Interviewer: The target is an Imm26 family immunity protein from Hyphomicrobiales. Its site combines strands, a helical patch and loops, one rich in positive charge.

Target: MNSTRKIRRKRGDIVKIQLENGYFTYALALKSPLFAFFDIRTKDDLSVSDICKSKVIFALWVMDYAVTKGVWAIYDHVVLPAETSLEDVIFYKQDKISGKIYSYSNIDCSEHPITFEETEGKEAAAVWDPSHVEDRLRDYFAGAPNKWVQSLKARRLE

Starting 86-residue minibinder: MEKFKVSDLIKFLKENFGKSEIAKKLIKEIEGKEELDADELFEALKKAKKGILGAKLLIAIASFFAEKEEDEIADALEDKVYENYQ

The predicted pose of the binder on its target:
């Protein structure tokens, strides 16, 4: 029996992401909807081992249609332990009206008040469109700032 | 329209989102029902809270149903994400 099942990312899947000029990079699917993005820009296919040794440059929540609509192709798979530090990500969110800022734990969903200064080095709690992630990746490899990152920065409000 | 057992979803939410305020509110909205479809779940989620954490939670719920091989439910929830967030 051939069921035409939608291709969905699973925890441990490695996706290949096209950049420009025949270059590509990779990301690792973690607990939905989290991905970790590797510091790789290459024209040659890499082994899972080489990919997974690479530095993670950022981890983001990504819309599921990145994979289900075929924007990012599943390239390979790695078996991950039940717990990995890659999923231990603390985001921040800022209330648009009050300006108050909270951390958000990806692992246990706990939230705690934090200062503006404590947002340094953290990602905003946002679910990214895959094309915006691709823009961010291209900007990163070009050594340029990214407008989506800038738009998501916390603001010091008084 | 395909329906899912509310008890399965509540167990998943308690096990994976036990400290999540939006998940707690969602549980309160649905705990009196035996079954729901994706439309009814999305309406309950909107009452619990709309926003980026709602989108994150809905994507995680769709993934849960996909892992249970309840593809029609997962498809419908993924459509809700695509239609309503971003």
């Amino acid at each position: 029996m051939n069921s035409t099942r939608k291709i969905r990312r699973k925890r441990g899947d490695i996706v290949k992401i096209q950049l420009e000029n025949g270059y590509f990079t990779y990301a690792l699917a973690l607990k939905s909807p989290l991905f970790a993005f590797f510091d790789i820009r290459t024209k040659d296919d890499l082994s899972v081992s080489d990919i997974c040794k690479s530095k993670v440059i950022f981890a983001l929540w990504v819309m599921d249609y990145a994979v289900t609509k075929g924007v990012w192709a599943i390239y390979d798979h790695v078996v991950l332990p039940a717990e990995t530090s890659l999923e231990d990500v603390i985001f921040y969110k800022q209330d648009k009206i009050s300006g108050k800022i909270y951390s958000y734990s990806n692992i246990d969903c706990s939230e705690h008040p934090i200062t503006f200064e404590e947002t340094e080095g953290k990602e905003a709690a946002a679910v990214w469109d895959p094309s915006h992630v691709e823009d961010r990746l291209r900007d990163y490899f070009a050594g340029a700032p990214n407008k989506w990152v800038q738009s998501l920065k916390a603001r010091r409000l008084e | 329209m395909e329906k899912f057992k509310v008890s399965d979803l509540i167990k998943f939410l308690k096990e994976n989102f036990g400290k999540s305020e939006i998940a707690k509110k969602l549980i309160k909205e649905i705990e009196g029902k035996e079954e729901l479809d994706a439309d009814e779940l999305f309406e309950a989620l909107k009452k619990a809270k709309k926003g980026i954490l709602g989108a994150k939670l809905l994507i995680a719920i769709a993934s849960f149903f996909a892992e249970k091989e309840e593809d029609e439910i997962a498809d419908a929830l993924e459509d809700k994400v695509y239609e309503n967030y971003q």

Designer: Every structure and binding change here is computed, not observed. Binder helix 4 lies against target P33, W61 and Y104, helix 5 offers acids to target R5, K6 and R8, and a loop touches target D108 and C109. Each design is compared with the best so far, the reference.

Interviewer: Claim: K56→H with A60→R makes a better binder. Agree or disagree?

Designer: Agree, it is predicted to bind better and becomes the reference. On helix 4, histidine keeps lysine's contacts and adds a hydrogen bond to target N106. Arginine reaches where alanine cannot, bonding to the backbone of target N106 and I107. The binder also shifts, and either replacement could be responsible.

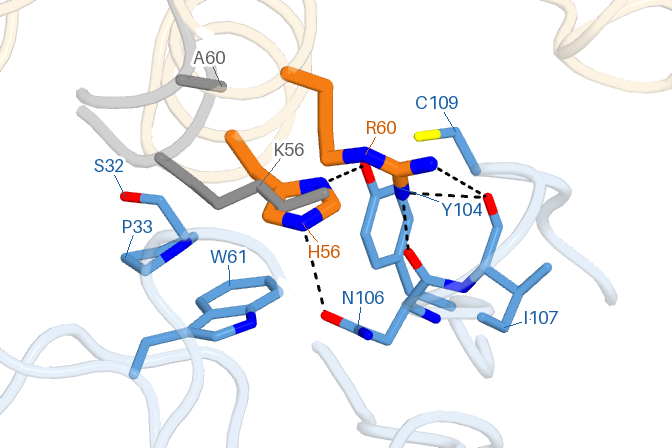
K56→H and A60→R near target Y104, N106 and I107, with old side chains gray, new ones orange and target residues blue. These views use one predicted model apiece and draw its polar contacts as dashes; the text follows the consensus of the predictions, so the two can differ.

Interviewer: My colleague thinks D71→R with D75→N binds more poorly. Is that true?

Designer: Yes, predicted binding is worse. These helix 5 aspartates both pair with target R8, and D71 also with target R5. Those salt bridges vanish, and arginine brings a like charge beside target R8, probably repelling it.

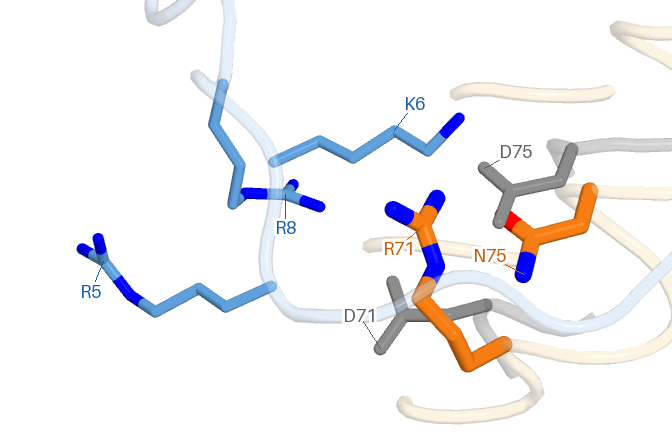
D71→R and D75→N beside target R5, K6 and R8.

Interviewer: Would R60→K with A66→S disrupt binding?

Designer: Yes, severely in the model. Lysine keeps the backbone bond to target N106 but misses I107, perhaps because it lacks arginine's branched hydrogen-bonding tip. Serine also loses most of alanine's contact with target R8.

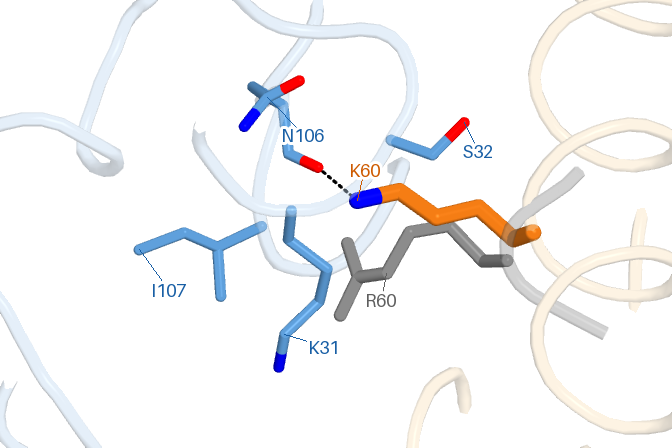
R60→K near target N106 and I107.

Interviewer: Could R60→F with D79→K give a tighter hold?

Designer: No, a far looser predicted hold. Phenylalanine rests against target K31 and C109 but cannot supply arginine's hydrogen bonds. On helix 5, lysine forfeits aspartate's salt bridge to target K6.

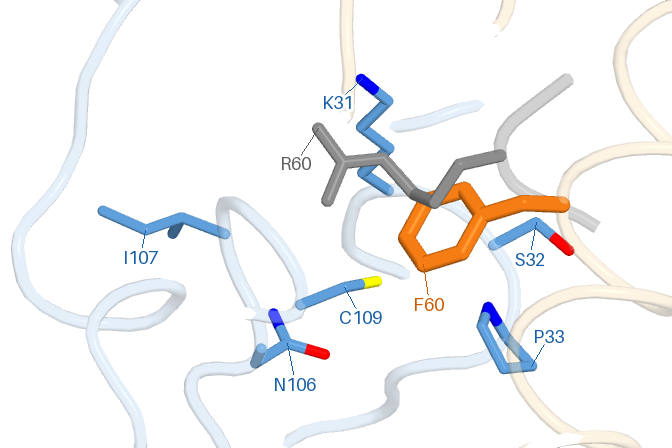
R60→F near target K31 and C109.

Interviewer: Claim: L57→E with R60→N beats the reference. Agree?

Designer: Disagree; modelled binding is far worse. Glutamate turns a marginal helix 4 contact into a salt bridge with target K93, though near the target's acidic E111. The shorter asparagine loses arginine's backbone bonds, and the binder shifts.

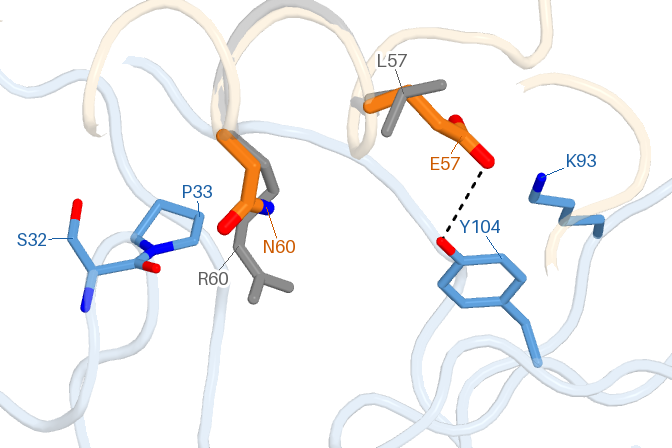
L57→E and R60→N near target S32, K93 and Y104, with the old binder overlaid on the new pose.

Interviewer: Does L57→N with D71→N weaken binding, as my colleague suspects?

Designer: Yes, greatly, by prediction. Binder position 57 only grazes target Y104 either way, while neutralizing D71 removes salt bridges to target R5 and R8. Lost charge pairing is a plausible cause, although the binder also repositions.

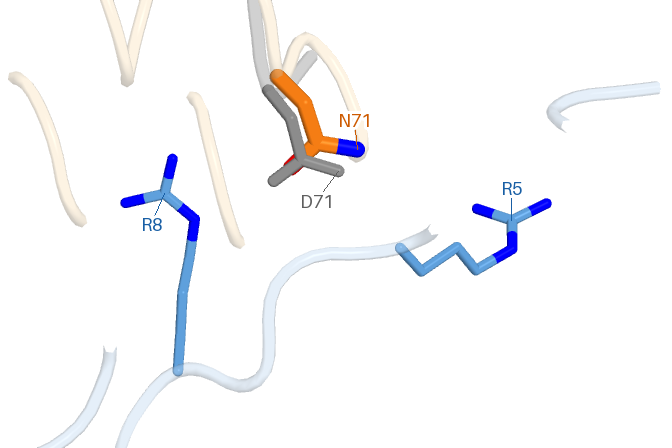
D71→N near target R5 and R8, with the old binder overlaid on the new pose.

Interviewer: Would A66→E with Y82→W disrupt binding?

Designer: No, predicted binding looks undisturbed, and the reference stays. Glutamate gives up alanine's contact with target R8. On helix 5, tryptophan keeps tyrosine's contacts with target M63 and D64 and adds P33 and V127, possibly compensating.

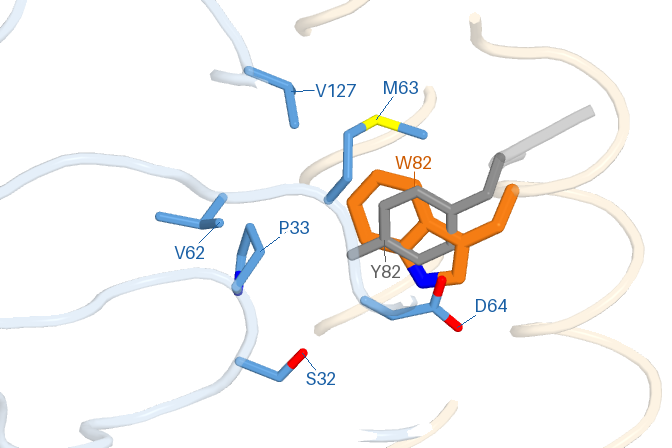
Y82→W near target P33, M63 and V127.

Interviewer: Could F17→L with S20→N tighten the hold?

Designer: No, the computed hold is far looser. Both loop residues retain their partners, target D108 and C109, so local contacts don't explain it. Elsewhere, some salt bridges rearrange.

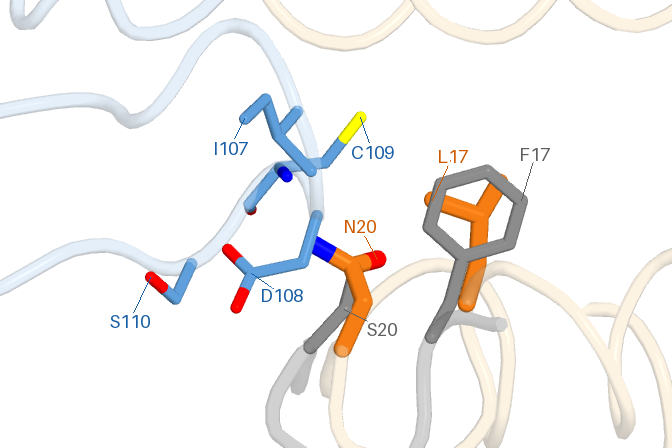
F17→L and S20→N beside target D108 and C109.

Interviewer: Claim: I52→M with A66→S binds better. Agree or disagree?

Designer: Disagree; it's predicted about equal and isn't kept. On helix 4, methionine trades target W61, K93 and A125 for A126 as the binder shifts, while serine maintains contact with target R8. Its tolerance here suggests R60→K drove the earlier loss.

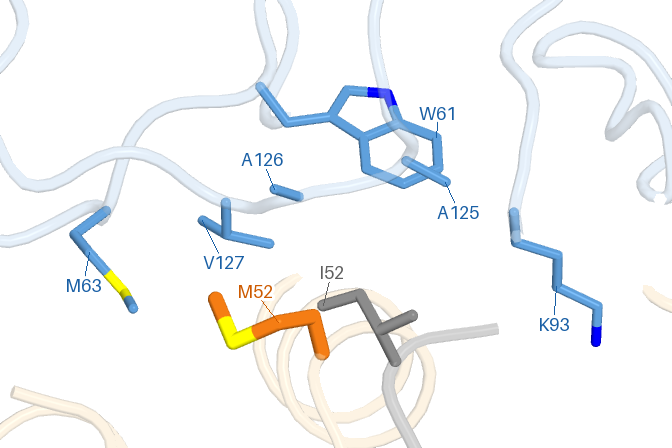
I52→M near target W61, A126 and V127.

Interviewer: My colleague expects poorer binding from A66→L with Y82→R. Your opinion?

Designer: The prediction agrees: far poorer. Leucine only brushes target R8, and arginine exchanges target D64 for Y65. Binder H56 also loses its bond to target N106, so the damage may be partly indirect.

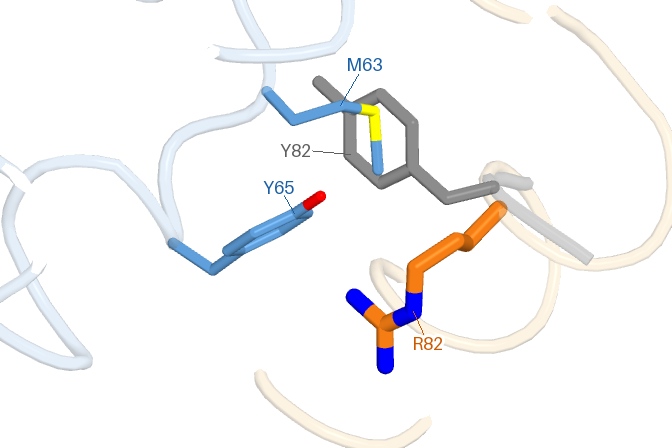
Y82→R near target M63 and Y65, with the old binder overlaid on the new pose.

Interviewer: Would K49→A with I59→Y disrupt binding?

Designer: No, it enhances predicted binding, and both join the reference. Like isoleucine, tyrosine on helix 4 touches target P33, but it also hydrogen-bonds to the side chain and backbone of target D64. That may outweigh the loop lysine's lost salt bridge to target E111.

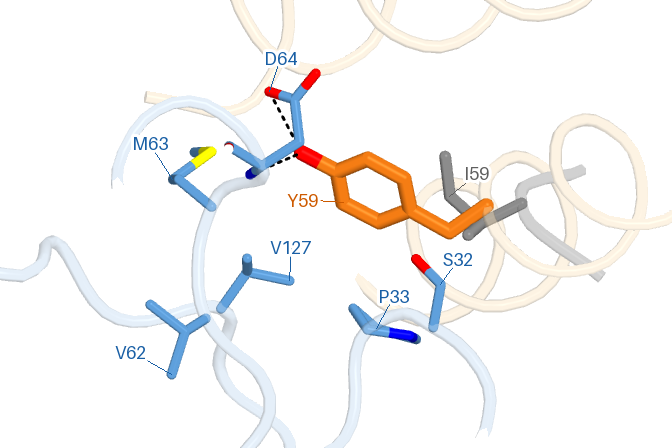
I59→Y near target P33 and D64.

Interviewer: Could L53→W with Y82→W give a tighter hold?

Designer: No, the modelled hold stays similar, so neither is kept. On helix 4, W53 extends leucine's contacts to target W61, Y92, Y102 and A125, but binder R60 loses its backbone bonds, perhaps cancelling the gain. Binder position 82 touches target Y65 either way.

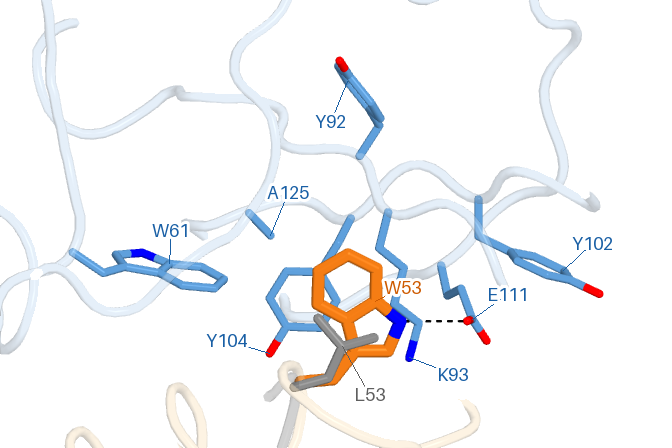
L53→W among target W61, Y92, Y102 and Y104.

Interviewer: Claim: Y59→F with D75→E improves on the reference. Agree?

Designer: Disagree; it is expected to bind worse. Phenylalanine still contacts target D64 but, lacking the hydroxyl, loses both hydrogen bonds. The longer glutamate switches its salt bridge from target R8 to R5. Either could matter.

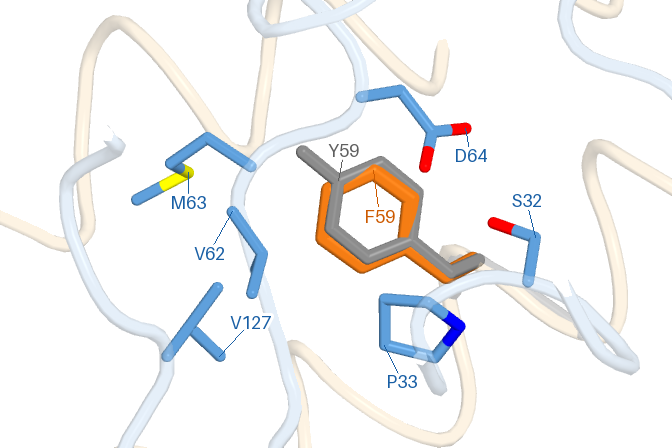
Y59→F near target P33, M63 and D64.

Interviewer: Is it true, as my colleague thinks, that S20→H with I52→V binds more poorly?

Designer: Yes, according to the model. Histidine bonds to target D108 in place of serine's partner, target C109, and the smaller valine swaps target V127 for W61. The original residues may simply fit these target loops better.

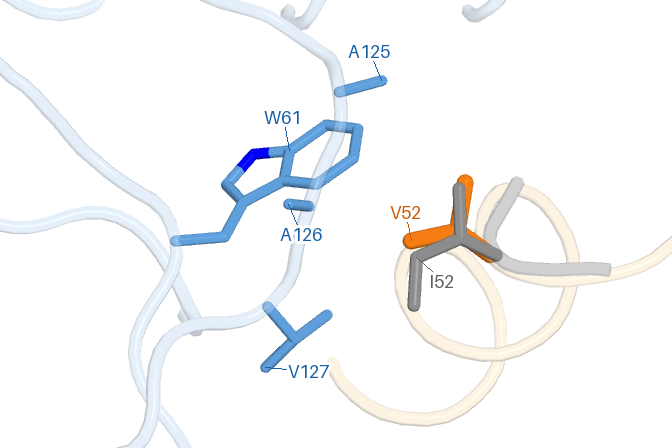
I52→V near target W61, A125 and V127.

Interviewer: Would F17→D with R60→D disrupt binding?

Designer: Yes, predicted binding falls sharply. Binder D60 gains a salt bridge to target K31, apparently too little to replace arginine's backbone bonds and phenylalanine's packing against target D108 and C109.

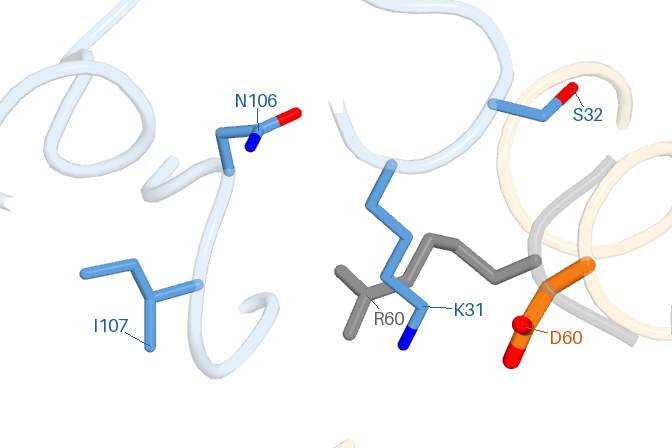
R60→D near target K31, N106 and I107.

Interviewer: Could L53→E with E78→K tighten the hold?

Designer: No, the predicted hold is comparable, and the reference stands. Glutamate turns leucine's contact with target K93 into a salt bridge but sits near target E111. Lysine pairs with target D64 instead of K6 and R8, while binder Y59 loses one hydrogen bond. These trades seem to balance.

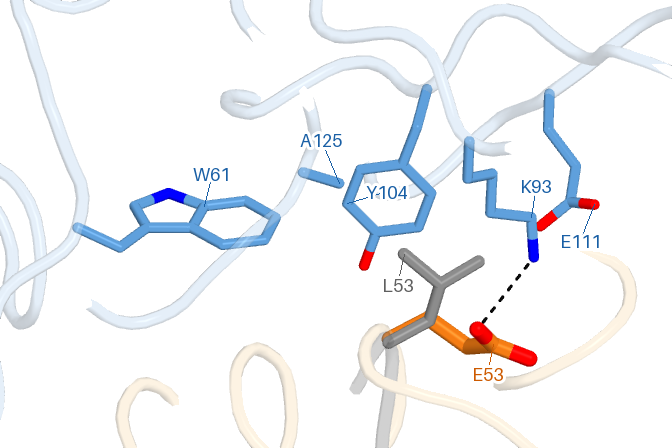
L53→E near target K93, Y104 and E111.

Interviewer: Which design is best overall?

Designer: The one carrying K49→A, K56→H, I59→Y and A60→R. It is predicted to bind far better than the start, with a confidently modelled interface.

Its sequence: MEKFKVSDLIKFLKENFGKSEIAKKLIKEIEGKEELDADELFEALKKAAKGILGAHLLYRIASFFAEKEEDEIADALEDKVYENYQ

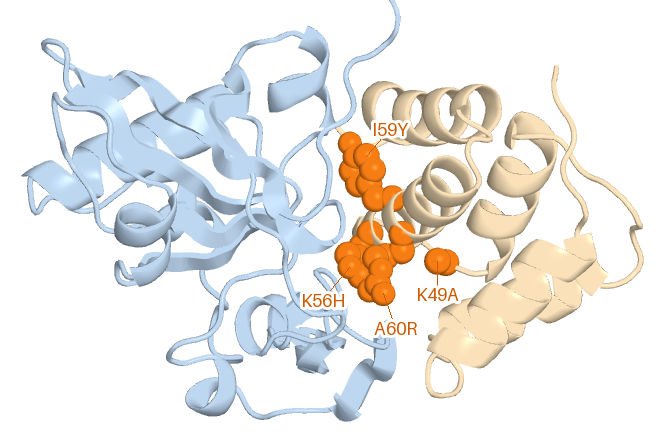
The final complex, with target pale blue, binder pale orange and changed side chains as orange spheres.

Interviewer: What does this target want from a binder?

Designer: The predictions favor a helix 4 that combines packing with hydrogen bonds: histidine at 56 for target Y104 and N106, tyrosine at 59 for target D64, and arginine at 60 for the backbone of target N106 and I107. They also favor helix 5 acids, especially at 71 and 75, facing the target's basic loop, and retaining binder F17, S20 and a sizeable hydrophobic residue at 52. Binder position 53 looks more tolerant, and 82 accepts either tyrosine or tryptophan.

They argue against replacing binder R60 or stripping those acids of their charge, and extra contacts alone bring no dependable gain. Because the replacements come in pairs, each position's role remains an inference.